# Substitutions in a minibinder against a bacterial glyoxalase

The binder covered a surface of a bacterial glyoxalase made of one face of a helix, a neighbouring strand and the loop that follows it. Hydrophobic side chains on this surface lay among charged ones. The 92-residue minibinder met it mainly with three strands of its sheet and one loop.

Target sequence: MRIGFVRVFVSDFKKSIEFYTRTLGMELDYTDGCYWAQFKSGDDVSLAIESCEPARMEEGSKLVGRFVGVTLLVEDISKTYTQLCDKQVEFTGPPEKQSWGGTLAHFKDPSGNVLTIMESKS

Starting binder sequence: GSVSLFSVRKRLPDGSVFLRFVVVAENEEAEEIFREANAEAGLPDGEEEEPEPGLFFFDFEDISDEEAEELKEAFRRLVRRVARRLRARRAR

Computed backbone of the complex, before any changes:
């Protein structure tokens, strides 16, 4: 078995497509209706957004607006942080170095989900 | 309020291309202008779907790489025209 997808549950599908593509710079790979979009990651695990409709998934709405545990690797976190702030992305704080050595910042998507960027210089 | 254009491109087993355009209109004004501009443009017929208001899919199957590039440029031109019309309305 292998990890295929990381699913991020969203409340506004249309606004979320724009955020993950135009704002974050991800490339759209596949869409199905107004409830599923997945983004290219080469040969790696794909990130997907899934719209929670109460009529289709009774428990799905409880998964929106959470800390989702997705970490996006970036080469220059200070530059990325500034660029995303200029696009009015909400961060919970500036990039901070952690005790274990990594530098992280956390941001919110349009549905209130919290994702992470981490510096990873090549 | 704007209109955004994205695309999904897949190579089919027979070597031809599947191409989906995804158009997102931020609000009802953008949606309305897009519908008007799209009708005026007379673009090639594809399979059209609107899964929710202001989200449009335009699917083209069994096309060549050259046809795919022509369609991409045509849709880019359409969306730029919509953006221009939206700016003109806001300047009033």
């Amino acid at each position: 078995m292998r990890i295929g997808f990381v699913r991020v549950f969203v409340s506004d599908f249309k606004k979320s497509i724009e955020f993950y593509t135009r704002t974050l710079g991800m490339e759209l790979d596949y869409t199905d209706g107004c409830y599923w979009a997945q983004f290219k990651s080469g040969d790696d695990v794909s990130l997907a957004i899934e719209s929670c409709e109460p009529a289709r998934m009774e428990e799905g709405s409880k998964l929106v607006g959470r800390f989702v545990g997705v970490t996006l690797l970036v080469e220059d976190i200070s530059k990325t942080y500034t660029q995303l702030c200029d696009k009015q992305v909400e961060f919970t704080g500036p990039p901070e170095k952690q005790s274990w050595g990594g530098t992280l910042a956390h941001f919110k998507d349009p549905s209130g989900n919290v994702l992470t960027i981490m510096e990873s210089k090549s | 309020g704007s209109v955004s254009l994205f695309s999904v491109r897949k190579r089919l087993p027979d070597g031809s291309v599947f191409l989906r355009f995804v158009v997102v209109a931020e609000n009802e004004e953008a949606e309305e202008i897009f519908r008007e501009a799209n009708a005026e443009a007379g673009l090639p017929d594809g399979e059209e779907e609107e899964p929710e208001p202001g989200l449009f899919f335009f699917d083209f199957e069994d096309i060549s790489d050259e046809e795919a590039e022509e369609l991409k440029e045509a849709f880019r031109r359409l969306v730029r025209r919509v953006a221009r019309r939206l700016r003109a309305r806001r300047a009033r």

All structures and outcomes described here were computed from models of the interface, and none was measured.

In the starting design, the binder's Ser4, Phe6, Val24 and Ala25 faced the target helix, which presented Lys14, Ile17, Glu18, Thr21 and Arg22. Binder residues Val8, Lys10, Arg20 and Val22 met the target strand at Leu28, Asp29 and Thr31. The binder's loop residues 51 to 53, with Leu55 and Phe57 of the next strand, covered the target's Phe13, Lys14, Thr31, Gly33 and Cys34. Each mutant was made from the best design so far and compared with it. All substitutions were in the binder.

## Pro51Ile

Pro51Ile ranked far lower than the starting design. Pro51 had rested against the target's Gly33 and Cys34, whereas the mutant could not be placed on the target with confidence. Proline restricts the backbone, and a branched hydrophobic residue may have favored a different loop shape, although no contacts were available to test this.

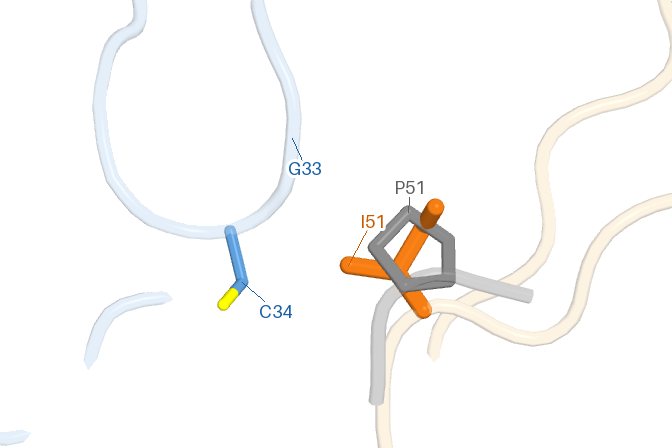
Pro51Ile beside target Gly33 and Cys34, with the old side chain in gray, the new one in orange and target residues in blue. Each close-up shows one of several predicted models, with close polar atoms joined by dashes; the text counts only contacts that most of the models share.

## Phe6Trp

Phe6Trp left the ranking essentially unchanged and was not kept. Like phenylalanine, tryptophan lay against the target's Ile17, Glu18 and Thr21, but its larger ring also reached target Leu28, and it formed a hydrogen bond to Thr21. Meanwhile, binder Lys10 lost its hydrogen bond and salt bridge to target Asp29, and binder Val24 lost contact with target Glu18. These losses may have offset the gains.

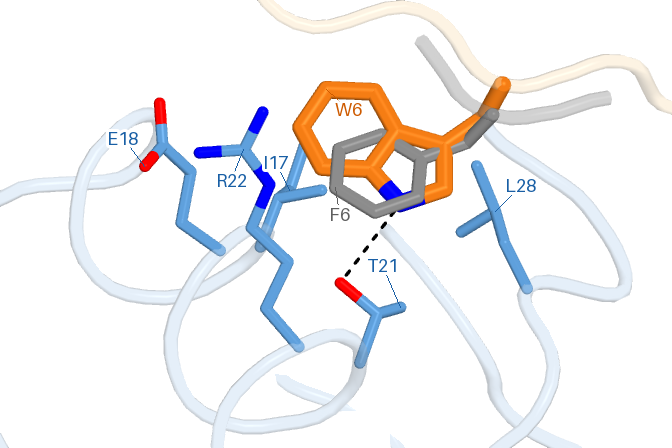
Phe6Trp with target Ile17, Glu18, Thr21, Arg22 and Leu28.

## Lys10Arg and Phe57Trp

Together, Lys10Arg and Phe57Trp were predicted to diminish binding greatly. Lys10, on the first strand, had paired with target Asp29, and Phe57 had lain over target Thr31 and Gly33. The mutant had no reliable pose. Arginine preserved the positive charge, so crowding by tryptophan against the target backbone was a plausible cause, but the two effects could not be separated.

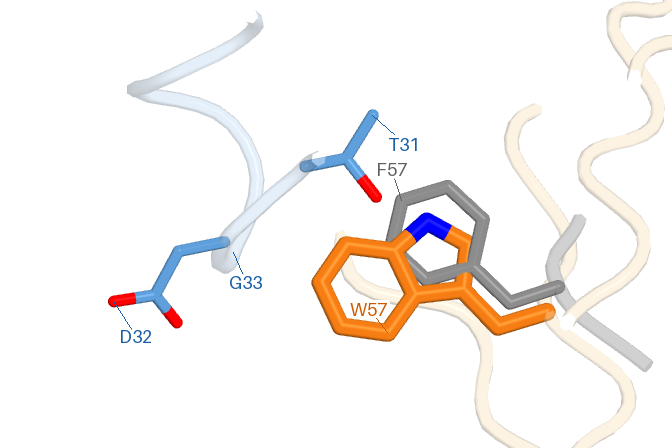
Phe57Trp with target Thr31, Asp32 and Gly33.

## Val24Ala

The Val24Ala mutant ranked lower. Alanine, on the second strand, still touched the target's Lys14 and Glu18, as valine had, but binder Leu55 lost contact with target Cys34. Removing two methyl groups probably left the helix less well covered and loosened the packing nearby.

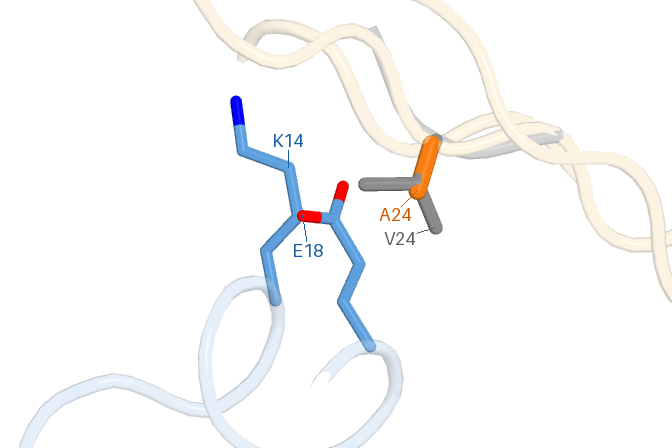
Val24Ala with target Lys14 and Glu18.

## Phe6Thr and Ala25Gly

Combining Phe6Thr with Ala25Gly was predicted to diminish binding, and the modelled placement was uncertain. Phe6 had covered the target's Ile17, Glu18 and Thr21, while the backbone of Ala25 had hydrogen-bonded to target Lys14. Threonine offered less surface and glycine made the strand more flexible, so either change, or their combination, could have been responsible.

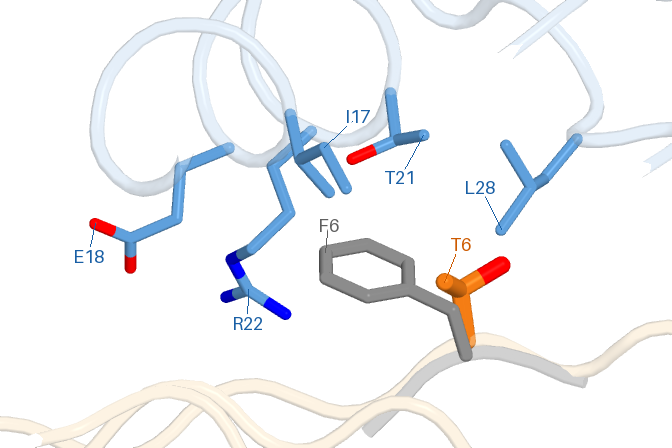
Phe6Thr with target Ile17, Glu18, Thr21, Arg22 and Leu28.

## Lys10His

Lys10His ranked about level with the starting design, which remained the best design so far. Histidine kept the hydrogen bond to the backbone of target Asp29 and leaned against that residue, but the salt bridge was gone. A positive charge therefore seemed dispensable here when other contacts with Asp29 were retained.

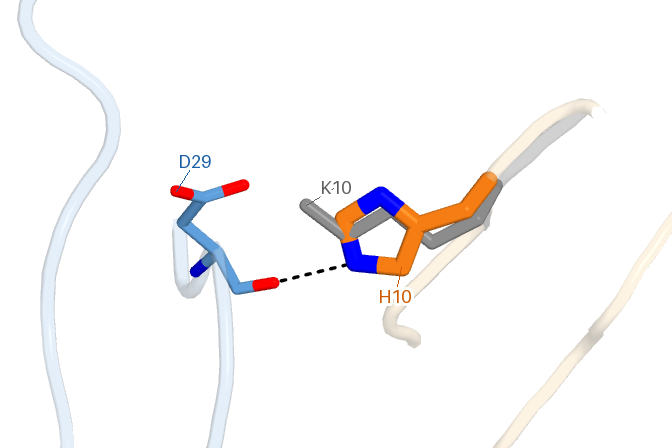
Lys10His with target Asp29.

## Pro51Glu

Pro51Glu made little difference to predicted binding and was not retained. Where proline had sat against the target's Gly33 and Cys34, glutamate only grazed Cys34 and Tyr35. Binder Glu49 took over the contacts with Gly33 and Cys34, which may have compensated. Proline was thus not essential, although the contacts did not explain why glutamate was tolerated and isoleucine was not.

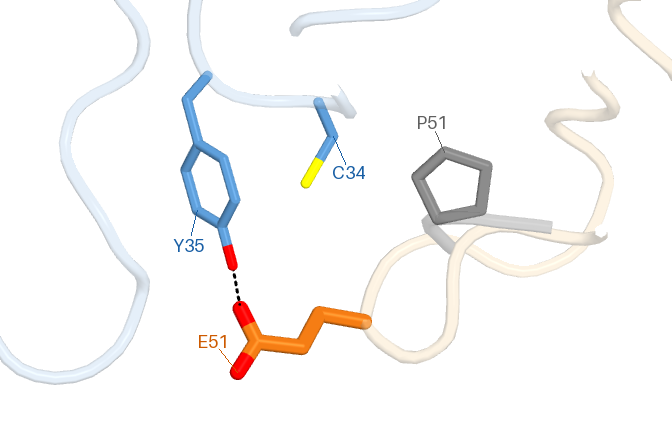
Pro51Glu with target Cys34 and Tyr35, the old binder laid onto the new pose.

## Phe6Thr and Val24Ile

The mutant carrying Phe6Thr and Val24Ile ranked about the same and was set aside. Thr6 gave up the ring's contacts with the helix and only brushed target Thr21 and Leu28. Ile24 kept target Lys14 and exchanged Glu18 for the hydrophobic Ile17. Binder Ser4 also lost its hydrogen bond to target Arg22, and binder Val22 its contact with target Leu28. Isoleucine may have made up for the missing ring by covering Ile17 from another position.

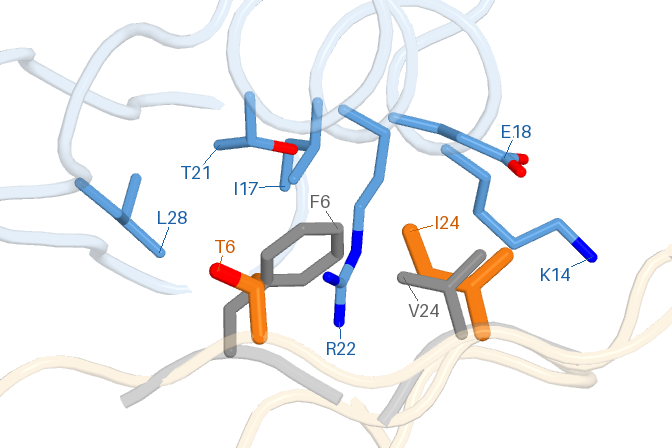
Phe6Thr and Val24Ile with target Lys14, Ile17, Glu18, Thr21, Arg22 and Leu28.

## Glu52Met

Glu52Met was predicted to boost binding, and this mutant became the best design so far. In the binder loop, glutamate had touched target Cys34 and hydrogen-bonded to the backbone of target Lys14. Methionine gave up that bond and lay against both residues. Its flexible, nonpolar side chain probably suited the cysteine and the hydrocarbon part of the lysine, and it avoided the cost of partly burying a carboxylate. All later mutants carried Met52.

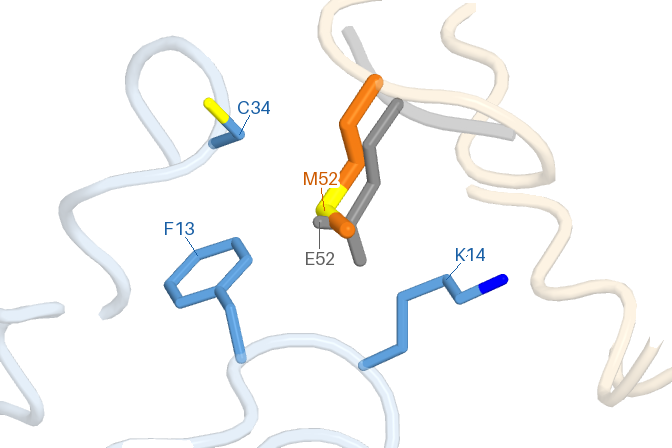
Glu52Met with target Phe13, Lys14 and Cys34.

## Lys10Leu and Phe57Met

Lys10Leu with Phe57Met ranked lower than the Met52 design. Leucine could form neither of lysine's polar bonds with target Asp29 and made no persistent contact with the target. Met57 only skimmed target Thr31 and Gly33, which the phenyl ring had covered. Binder Phe6 gained a contact with target Leu28, but this apparently did not make up for two weakened sites.

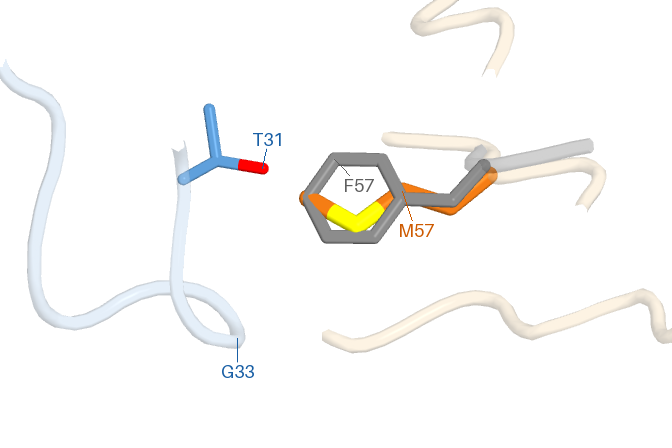
Phe57Met with target Thr31 and Gly33.

## Pro53Tyr

A steep fall in rank followed Pro53Tyr. The backbone of Pro53 had hydrogen-bonded to target Lys14, and no dependable complex was modelled with tyrosine. Because that bond did not involve the side chain, proline probably contributed by holding the loop in a suitable turn.

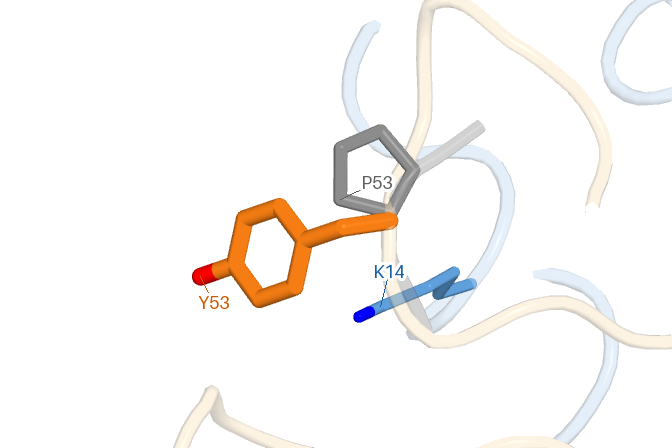
Pro53Tyr with target Lys14.

## Val3Gln and Ser7Met

Val3Gln and Ser7Met were jointly predicted to diminish binding. Both positions lay on the first strand and, before and after substitution, made only marginal contact with the target, position 3 with Arg22 and position 7 with Leu28. The contacts did not account for the result.

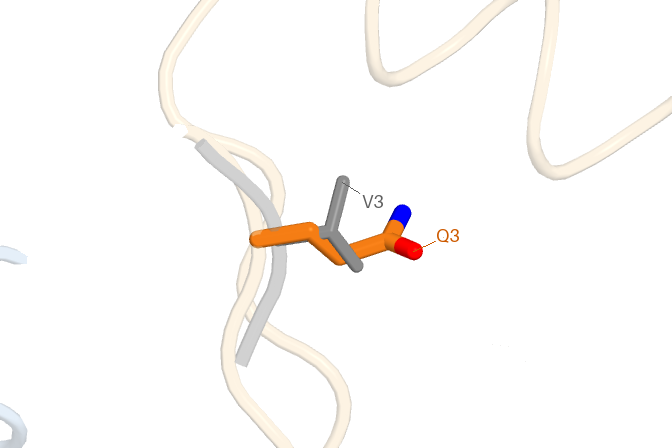
Val3Gln, with no target residue close enough to be drawn.

## Glu31Asp

The ranking hardly moved with Glu31Asp, and the substitution was not adopted. Glu31, in the binder's first helix, had made slight contact with target Lys14, and the shorter aspartate had no lasting contact with the target. This peripheral interaction appeared to contribute little.

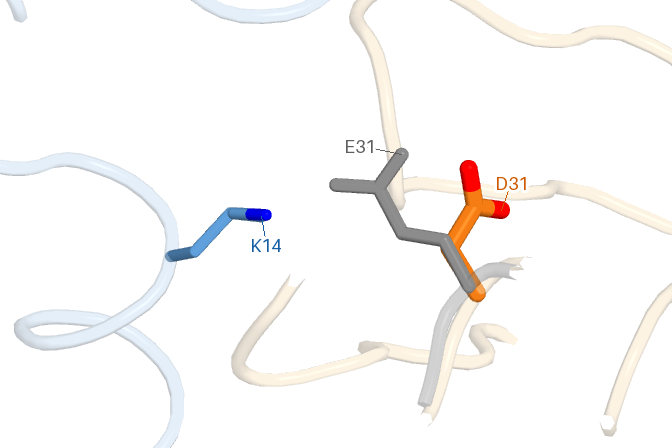
Glu31Asp with target Lys14.

## Val24Lys and Phe57Thr

The Val24Lys and Phe57Thr mutant ranked far lower and lacked a trustworthy pose. Val24 had sat against target Lys14 and Glu18, so a lysine there would bring a positive charge close to Lys14, even though Glu18 offered a possible partner. Threonine also removed the ring that had covered target Thr31 and Gly33. Either change could have disrupted the interface.

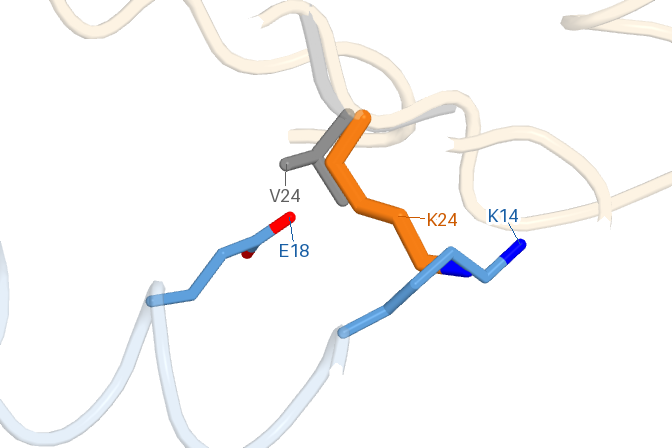
Val24Lys with target Lys14 and Glu18, the variant laid onto the earlier design's pose.

## Gly54Gln and Phe57Tyr

Predicted binding was sharply diminished by Gly54Gln with Phe57Tyr, and the binder's position became uncertain. Gly54 had only a glancing contact with target Lys14, but glycine can adopt turn conformations that are unfavorable for glutamine. Tyrosine added a hydroxyl group to the ring over target Thr31 and Gly33, where there may have been little room. Neither explanation was tested separately.

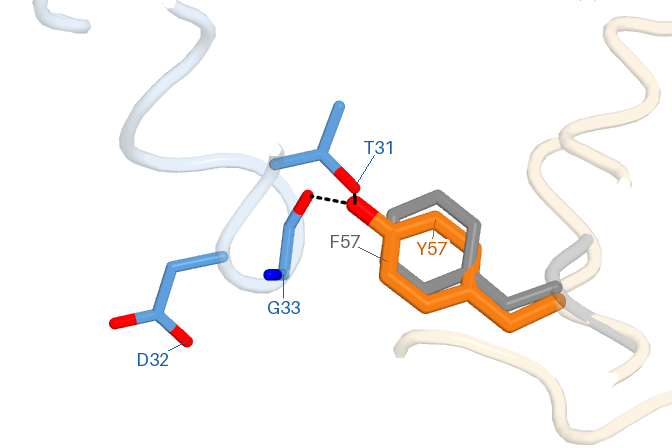
Phe57Tyr with target Thr31, Asp32 and Gly33.

## Val8Asp

Val8Asp ranked far below the best design so far. Valine, on the first strand, had been in contact with target Leu28 and Asp29. Aspartate instead put a negative charge close to that of Asp29. Repulsion, together with the loss of a nonpolar partner for Leu28, was the likely cause.

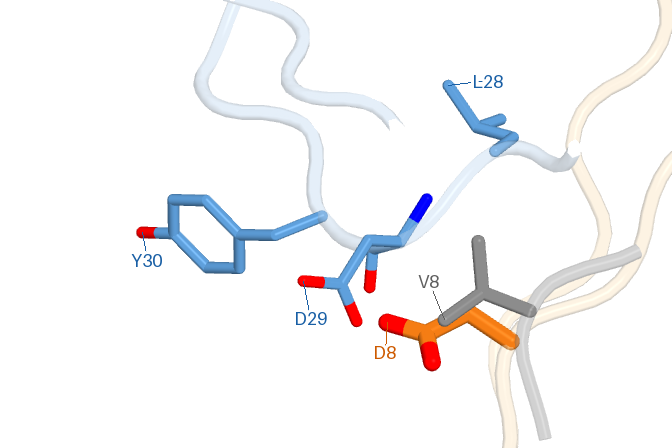
Val8Asp with target Leu28, Asp29 and Tyr30.

## Pro51Phe and Phe57Asp

Pairing Pro51Phe with Phe57Asp was predicted to diminish binding severely. The original residues had together covered the target's Thr31, Gly33 and Cys34, and the mutant found no well-defined placement. It had a large hydrophobic residue where isoleucine had already fared poorly, and a small charged one in place of the phenyl ring. Their separate contributions were unknown.

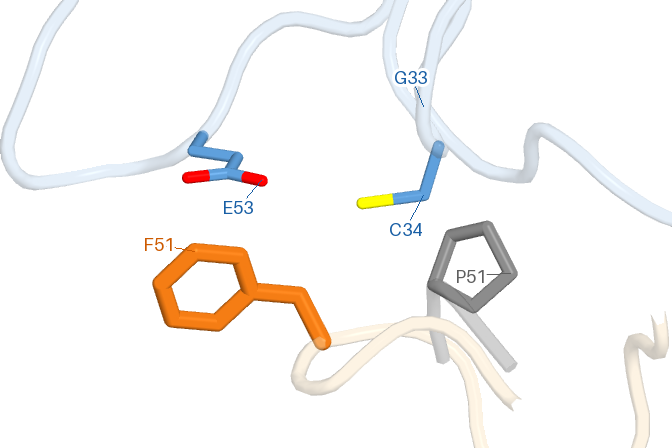
Pro51Phe with target Gly33, Cys34 and Glu53, the variant laid onto the earlier design's pose.

## Phe6Trp and Val8Ile

Phe6Trp with Val8Ile ranked higher, and both substitutions were carried forward. Trp6 again kept the target's Ile17, Glu18 and Thr21, added Leu28 and hydrogen-bonded to Thr21. Ile8 retained target Leu28 and Asp29 and extended to Tyr30. Binder Val24 lost contact with target Glu18, but this time Lys10 kept its bonds to target Asp29.

The two larger side chains probably filled the space around Leu28 more completely. Tryptophan alone had been neutral in the starting design, but isoleucine was never tested alone and Met52 was now present, so the gain could not be assigned to one substitution.

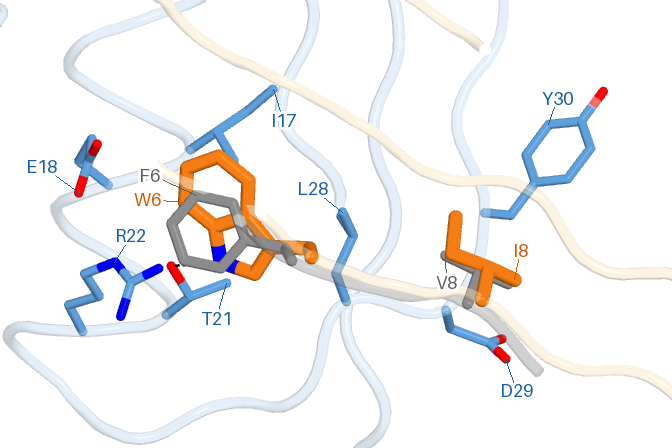
Phe6Trp and Val8Ile with target Ile17, Glu18, Thr21, Arg22, Leu28, Asp29 and Tyr30.

## Ser4Asp and Val24Ile

Adding Ser4Asp and Val24Ile was predicted to boost binding, and this mutant became the best design so far. Ile24 kept valine's contact with target Lys14 and reached Ile17, and binder Trp6 gained a contact with target Arg22. Asp4 replaced serine's hydrogen bond to target Glu18 with a contact that brought two negative charges together, and the backbone of binder Ala25 lost its hydrogen bond to target Lys14.

Fuller nonpolar coverage of the helix may have outweighed these costs, and the nearby Arg22 may have tempered the repulsion. Neither substitution was tested alone.

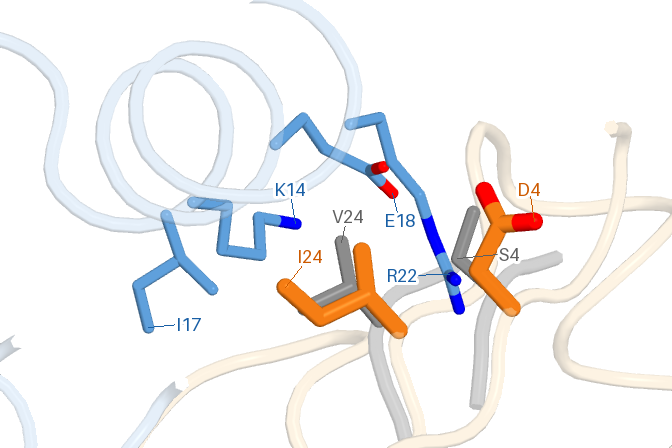
Val24Ile and Ser4Asp with target Lys14, Ile17, Glu18 and Arg22.

## The final design

The best design overall carried Ser4Asp, Phe6Trp, Val8Ile, Val24Ile and Glu52Met. It ranked far higher than the starting design, and its interface was predicted with confidence.

Final binder sequence: GSVDLWSIRKRLPDGSVFLRFVVIAENEEAEEIFREANAEAGLPDGEEEEPMPGLFFFDFEDISDEEAEELKEAFRRLVRRVARRLRARRAR

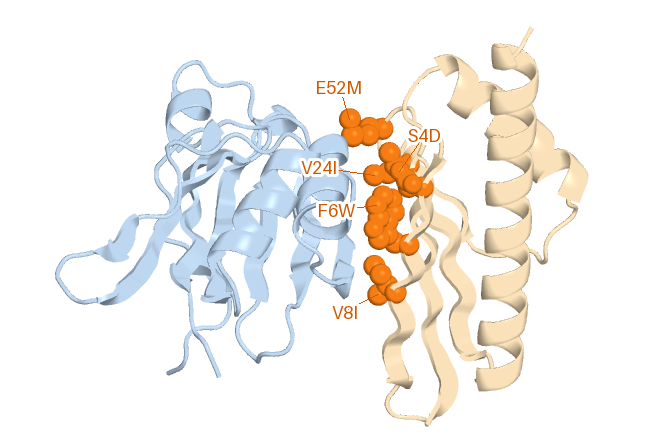
The whole final complex, with the target in pale blue, the binder in pale orange and the side chains that differ from the start as orange spheres.

## What the predictions favored against this target

The predictions favored broad nonpolar coverage of the target's helix and strand. Tryptophan at binder position 6 spanned target Ile17, Thr21 and Leu28, alongside isoleucine at 8 over the target strand and isoleucine at 24 against target Lys14 and Ile17. Each of these was gained as part of a pair. The one gain from a single substitution was methionine at 52, which in the final design joined binder Leu55 against target Phe13, Lys14 and Cys34.

Polar contacts bordered this core. Binder position 10 accepted lysine or histidine, both able to hydrogen-bond to the backbone of target Asp29. Binder Arg20 bonded to target Thr31 but was never varied. Asp4 was compatible with a gain, without evidence that it caused one.

The predictions also favored keeping the binder's Pro53 and Phe57, although every replacement of Phe57 came with a second substitution. The changes to avoid were a negative charge at position 8 beside target Asp29, a smaller side chain at 24, and a bulky hydrophobic residue at 51.